The starting design is a 121-residue nanobody (VHH), modelled against a cupin from Corynebacterium. All structures and binding outcomes here are predictions, with no experiment behind them.

Target: MADWTYIDGLADAHPGIEKTNYEIPRTDIKQAKPEVDLRGVTDGARVIRLAFRDGDVMPDHHAAAPILIMGQTGTVDISVEGADAPVTVTPGTGLHIGAKITHSLTALESATVTLLVLD

Starting nanobody: QVQLVESGGGLVQAGGSLRLSCAASGFTSDWVFIHWYRQAPGKEREWVAAILISTGTTHYADSVKGRFTISRDNAKNTVYLQMNSLKPEDTAVYYCNVFILGMGKGDADYWGQGTQVTVSA

In silico complex, binder last:
């Protein structure tokens, strides 16, 4: 059996192209959500692409397992329970978040991050 | 409360077909993945397939591509795994897993009890 898995598409952009030419109040979180896609399941990790349009938000949530979020394109701010300020994630950087720790993600521009759920 | 019920396992001859069902409800997130995993005796659990409920987008492990199809029936809150061209090496307990991304304060990962699939030569 092969001891390796190839995973592609991690930088693919949100398939939705544009927001409207007006600011939309964030009263309905579903309107400003990222695209979520499973890219691979490996030993010890589920590999998920999160693709954001400028201003898209993944609201407060937590995972049952530790996670690692790695920047692929653009800029995402991550708010983490207990932190004084958001952590900015860009290509070449990442953030590990422990199990059951509440966090949210906000795109500051069109952006893509890799989410690893560390099983 | 998330509810998850698997069914459809059984004994089948090699080359045959079987359809597994996972009835899954009680979640409020747009980002719900239903996975099928399997575990044969003496082996590690192996991922088989996934579907994103909101879009119907599907993903498969290489070992089952072309033989297995995951699908959904939103009216019944049920996900199916259609298994064709079954081989003895497909013998395993098959588990339905609900992975929920973006759920508020609840756990994001639920497992069924499993359903046995046995493929005889």
């Amino acid at each position: 059996m092969a001891d390796w898995t190839y995973i592609d598409g991690l930088a693919d952009a949100h398939p939705g192209i544009e927001k409207t030419n007006y600011e939309i109040p964030r009263t309905d979180i579903k309107q400003a959500k990222p695209e979520v896609d499973l890219r691979g399941v490996t030993d010890g990790a589920r590999v998920i692409r999160l693709a954001f349009r400028d201003g898209d938000v993944m609201p407060d949530h937590h995972a049952a397992a530790p996670i690692l979020i790695m920047g692929q394109t653009g800029t995402v701010d991550i708010s983490v329970e207990g932190a004084d300020a958001p952590v900015t994630v860009t290509p070449g950087t990442g953030l590990h978040i422990g199990a059951k720790i509440t966090h949210s993600l906000t795109a500051l521009e069109s952006a893509t991050v890799t989410l690893l759920v560390l099983d | 409360q998330v509810q998850l019920v698997e069914s459809g396992g059984g004994l089948v001859q090699a080359g045959g077909s079987l359809r597994l069902s996972c009835a899954a409800s009680g979640f409020t997130s747009d980002w719900v993945f239903i996975h099928w995993y399997r575990q044969a005796p003496g082996k590690e659990r192996e991922w088989v397939a996934a579907i994103l409920i909101s879009t119907g987008t599907t993903h498969y492990a290489d070992s089952v591509k072309g033989r297995f199809t995951i699908s959904r029936d939103n009216a019944k809150n049920t996900v199916y795994l259609q298994m064709n061209s079954l081989k003895p090496e497909d013998t395993a307990v098959y588990y339905c897993n609900v992975f929920i991304l973006g759920m508020g304060k609840g756990d994001a990962d639920y497992w069924g009890q499993g359903t046995q699939v046995t493929v005889s030569a």

Numbering runs sequentially along each chain, not by an antibody scheme. The binder's W31, F33, F99 and L101 cover a largely hydrophobic strand surface that includes the target's V36, L38, I48, M58, L115 and V117. The binder's N97 and D109 engage the target's R46. Each mutant is built on the best design so far, called the reference.

## Mutant 1: D109→Q

If the binder takes on D109→Q, its engagement with the target will likely be enhanced. This CDR3 aspartate forms a salt bridge with the target's R46 but lies near the target's negative D119. Glutamine keeps a hydrogen bond to R46, and removing the repulsion probably outweighs losing the bridge. This mutant becomes the reference.

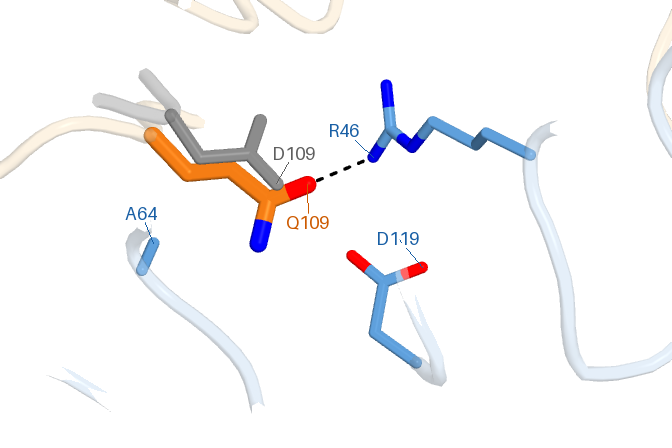
D109→Q, with the old side chain gray, the new one orange and target residues R46, A64 and D119 blue. Each close-up shows one of several predicted models, with close polar atoms joined by dashes; the text follows the consensus of the predictions, so the two can differ.

## Mutant 2: F99→L/A108→N

Relative to the reference, F99→L/A108→N strengthens the predicted association. In CDR3, leucine keeps phenylalanine's contact with the target's R46 but gives up V117. Alanine 108 merely touches the target's A64, whereas asparagine hydrogen-bonds to that residue's backbone and rests against A63. Either substitution could be responsible, and both are carried forward.

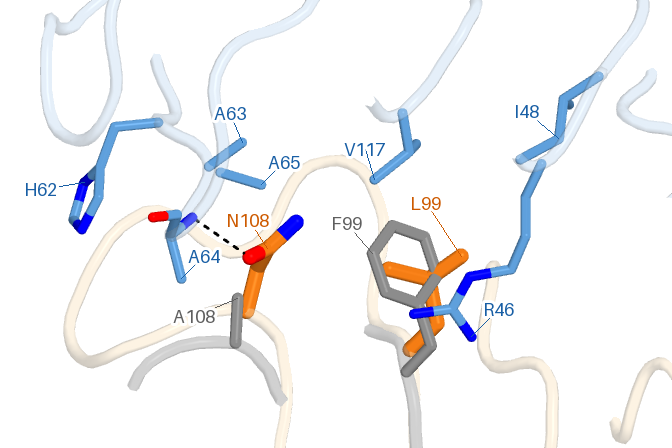
F99→L/A108→N among target residues including R46, A63, A64 and V117.

## Mutant 3: W31→I

Judged against the reference, W31→I confers essentially no change in predicted binding. In CDR1, isoleucine retains tryptophan's contacts with the target's K33, V36 and M58, while losing both packing and a backbone hydrogen bond at P34. The large ring appears dispensable, but the reference stays.

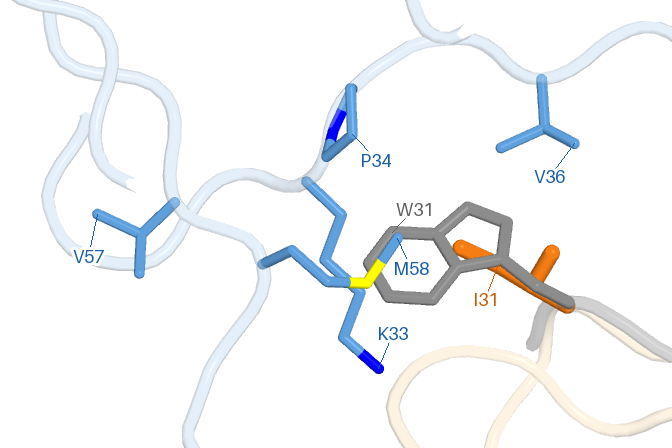
W31→I beside target residues K33, P34, V36 and M58.

## Mutant 4: N108→V

The binder carrying N108→V shows a large loss of predicted affinity. Valine touches the target's A63 and A64, but its side chain cannot replace asparagine's hydrogen bond to the A64 backbone. This loop edge seems to suit a polar partner better than a branched hydrocarbon. N108 stays.

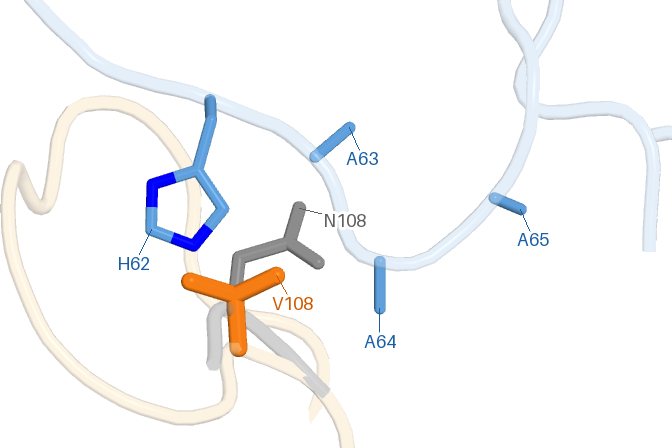
N108→V at the target loop from H62 to A65.

## Mutant 5: N97→H

With N97→H, the modelled hold on the target is much looser. Both residues hydrogen-bond to the target's R46 from the base of CDR3, but the binder's H35 now loses its own bond to that arginine. The bulkier ring may disturb the shared arrangement, and it is not kept.

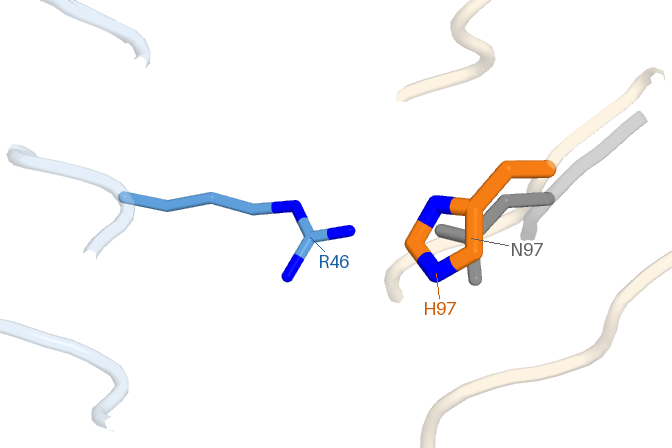
N97→H next to the target's R46.

## Mutant 6: Q109→E

If the binder takes on Q109→E, its engagement will likely be impaired. In the reference, glutamine hydrogen-bonds to both R46 and D119 on the target. Glutamate restores the R46 salt bridge but also the like charge near D119, and the binder's H35 loses its bond to R46. Both acids trail glutamine, which suggests that charge is the problem. Q109 stays.

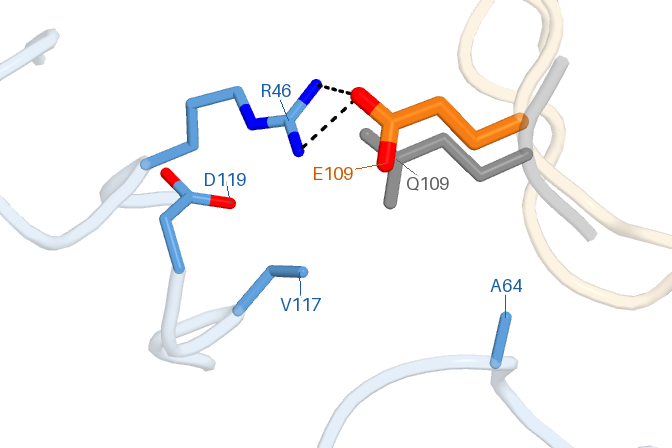
Q109→E near target residues R46, A64, V117 and D119.

## Mutant 7: F33→Y/G102→P

Relative to the reference, F33→Y/G102→P greatly weakens the predicted association. F33 in CDR1 normally lies against the target's V36, D37 and L38, while G102 in CDR3 grazes M58 and H61. The mutant has no reliable pose from which to read contacts. A buried hydroxyl or a stiffened loop could be responsible, and neither substitution is kept.

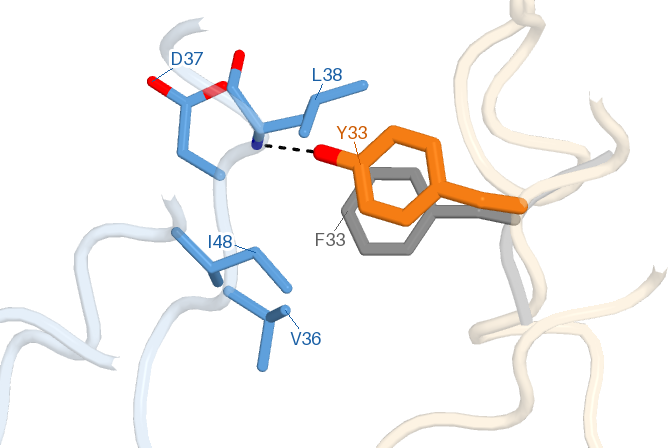
F33→Y with target residues V36, D37, L38 and I48.

## Mutant 8: W31→M

Judged against the reference, W31→M confers improved binding in the prediction. Methionine keeps the contact with the target's V36 while shedding tryptophan's contacts with K33, P34 and M58. That shorter list does not explain the gain, though a flexible chain may settle more easily. M31 joins the reference.

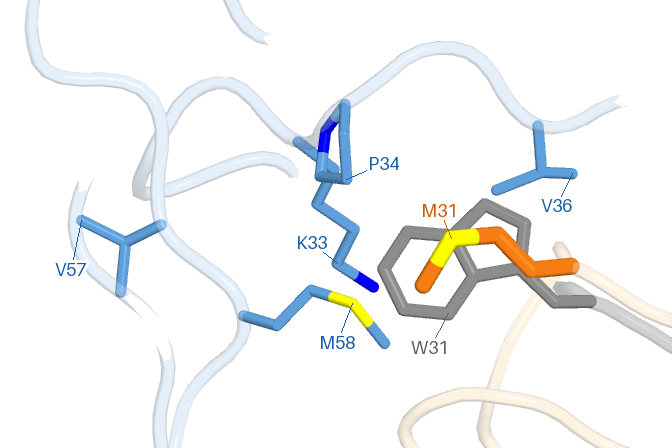
W31→M beside target residues K33, P34, V36 and M58.

## Mutant 9: S54→H/G102→M

The binder carrying S54→H/G102→M shows a steep drop in predicted affinity. Position 54 in CDR2 makes no lasting contact either way. Methionine 102 reaches the target's K33, M58 and P59, but the binder's L101 loses L115 and its F33 loses D37. The added bulk may displace existing packing, although neither substitution is tested alone. Both are dropped.

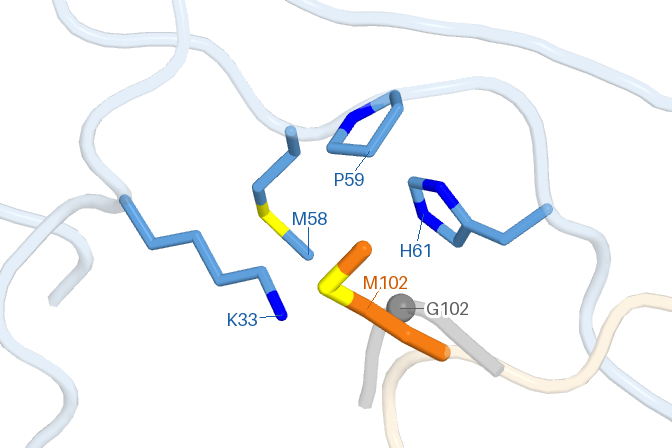
G102→M with target residues K33, M58, P59 and H61.

## Mutant 10: M103→A

With M103→A, the modelled hold is tighter. This CDR3 methionine only brushes the target's H61 and H62, and alanine still brushes H61. The contacts offer no clear explanation, but a long side chain seems unnecessary here. A103 is carried forward.

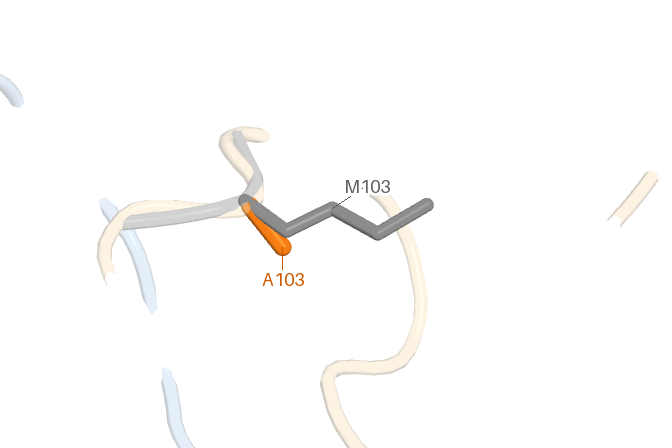
M103→A, with no target residue close enough to be drawn.

## Mutant 11: L99→Y

If the binder takes on L99→Y, its engagement will likely be severely impaired. Tyrosine adds the target's V117 to leucine's contact with R46, while the binder's D107 loses a salt bridge to the target's K100. Phenylalanine was accommodated earlier, so the extra hydroxyl may crowd the site. L99 stays.

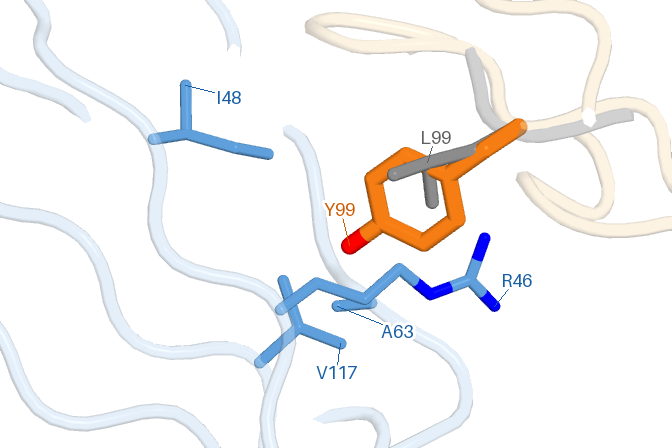
L99→Y among target residues R46, I48, A63 and V117.

## Mutant 12: L52→P

Relative to the reference, L52→P weakens the predicted association. This CDR2 leucine rests on the target's V36, whereas proline only skims D37. The binder's M31 also loses a contact it makes in the reference with the target's K33. Reduced hydrophobic cover is a plausible cause, and leucine is retained.

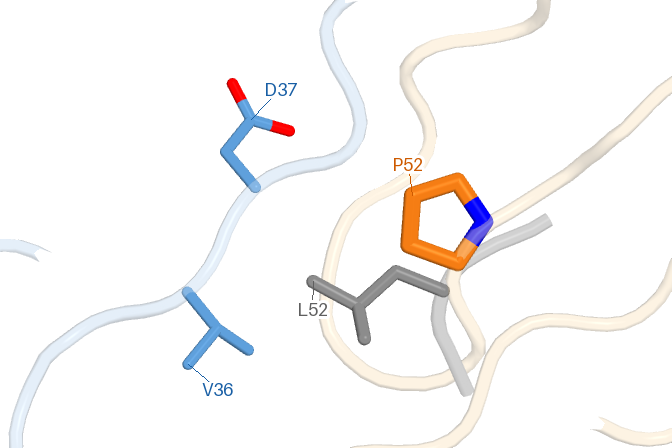
L52→P near target residues V36 and D37.

## Mutant 13: M31→Y

Judged against the reference, M31→Y confers diminished binding in the prediction. Methionine touches the target's K33 and V36. Tyrosine adds P34, M58 and a hydrogen bond to the P34 backbone, much as tryptophan did. Both rings fare worse than methionine, so these extra contacts apparently bring no net benefit. M31 stays.

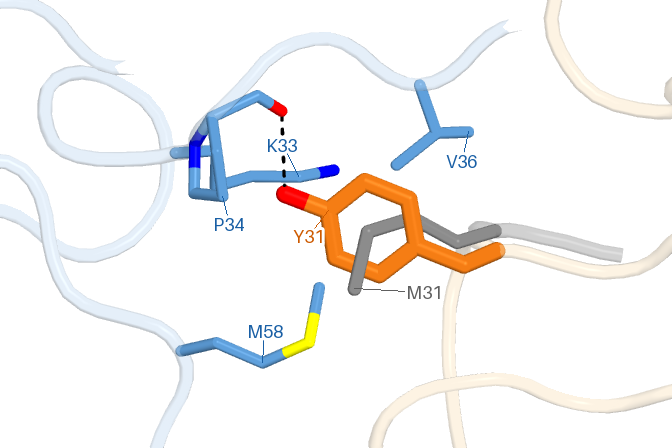
M31→Y beside target residues K33, P34, V36 and M58.

## Mutant 14: L99→W

The binder carrying L99→W shows a large loss of predicted affinity. Leucine sits against the target's R46, but tryptophan yields no dependable model of the complex. Together with tyrosine, this suggests limited room at position 99. The reference is unchanged.

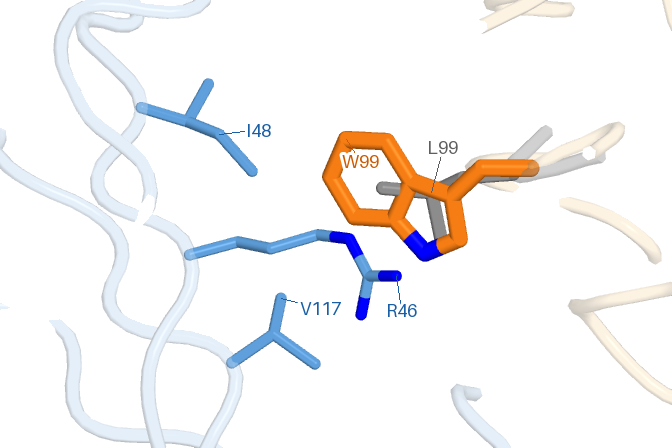
L99→W with target residues R46, I48 and V117.

## Mutant 15: H35→W/D107→E

With H35→W/D107→E, the modelled hold is far looser. At the end of CDR1, tryptophan keeps histidine's packing on the target's L38 and R46 and adds V41, but loses the hydrogen bond to R46, which the binder's Y37 now engages. The binder's F33 and L52 each lose a contact. Glutamate 107 preserves the salt bridge to the target's K100, so tryptophan is the likelier cause, though untested alone. Neither is kept.

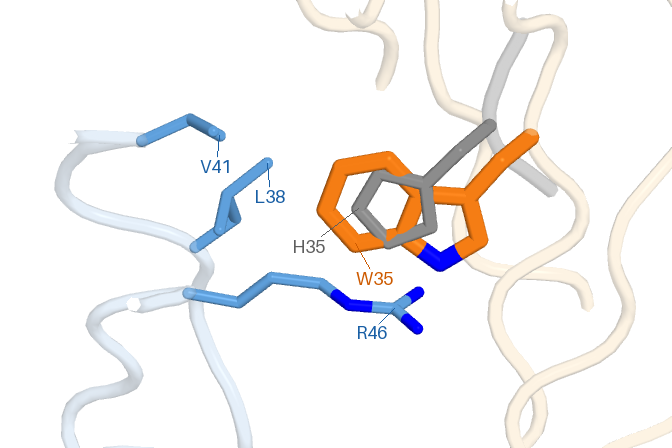
H35→W with target residues L38, V41 and R46.

## Mutant 16: F33→I/L101→V

If the binder takes on F33→I/L101→V, its engagement will likely be much impaired. Isoleucine 33 keeps the target's L38 and I48 but loses V36 and D37. Valine 101 keeps V36 but loses I48 and L115, and the binder's H35 no longer bonds to R46. The smaller pair probably underfills the hydrophobic surface, and the reference stands.

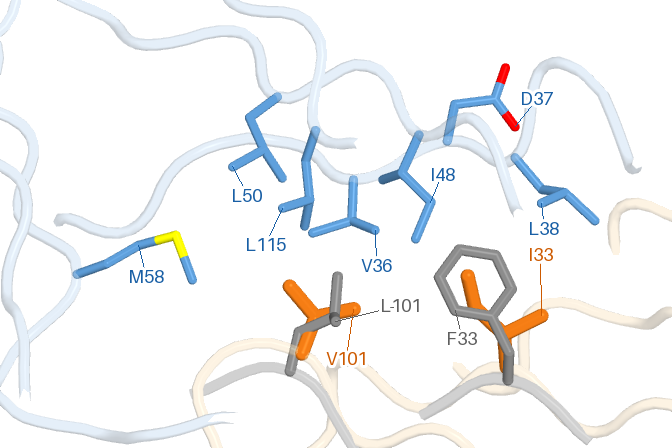
F33→I/L101→V over target residues including V36, L38, I48 and L115.

## What the target asks of a binder

The best design is mutant 10, carrying W31→M/F99→L/M103→A/A108→N/D109→Q. It is predicted to bind far better than the starting design, with a confidently modelled interface.

Final nanobody: QVQLVESGGGLVQAGGSLRLSCAASGFTSDMVFIHWYRQAPGKEREWVAAILISTGTTHYADSVKGRFTISRDNAKNTVYLQMNSLKPEDTAVYYCNVLILGAGKGDNQYWGQGTQVTVSA

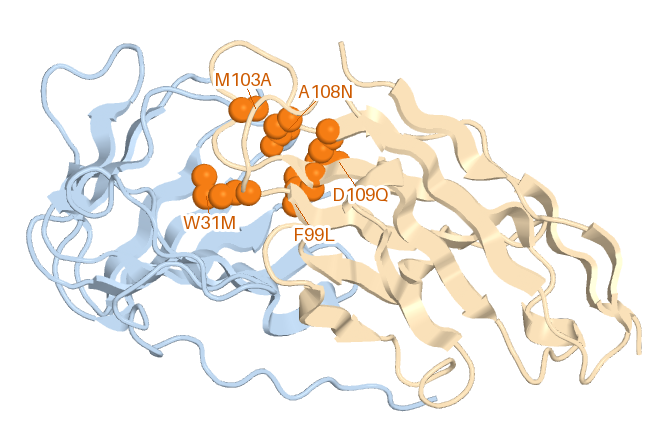
The final complex, with the target pale blue, the binder pale orange and the changed side chains as orange spheres.

The predictions favor hydrophobic cover of the target's V36, L38, I48 and L115, supplied by the binder's F33, L52 and L101, with methionine preferred at position 31. Around the target's R46 they favor neutral hydrogen-bonding partners: the binder's H35, N97 and Q109, the last also serving the target's D119. Along the target's loops, they favor the binder's N108 against the A64 backbone and a small residue at 103, while its D107 pairs with the target's K100.

They disfavor an acid at binder position 109, valine at 108, histidine at 97, tyrosine or tryptophan at 99, and proline at 52. Replacing G102, enlarging H35 and shrinking F33 and L101 also look risky, though that evidence comes only from paired substitutions. On this surface, adding contacts does not by itself improve predicted binding.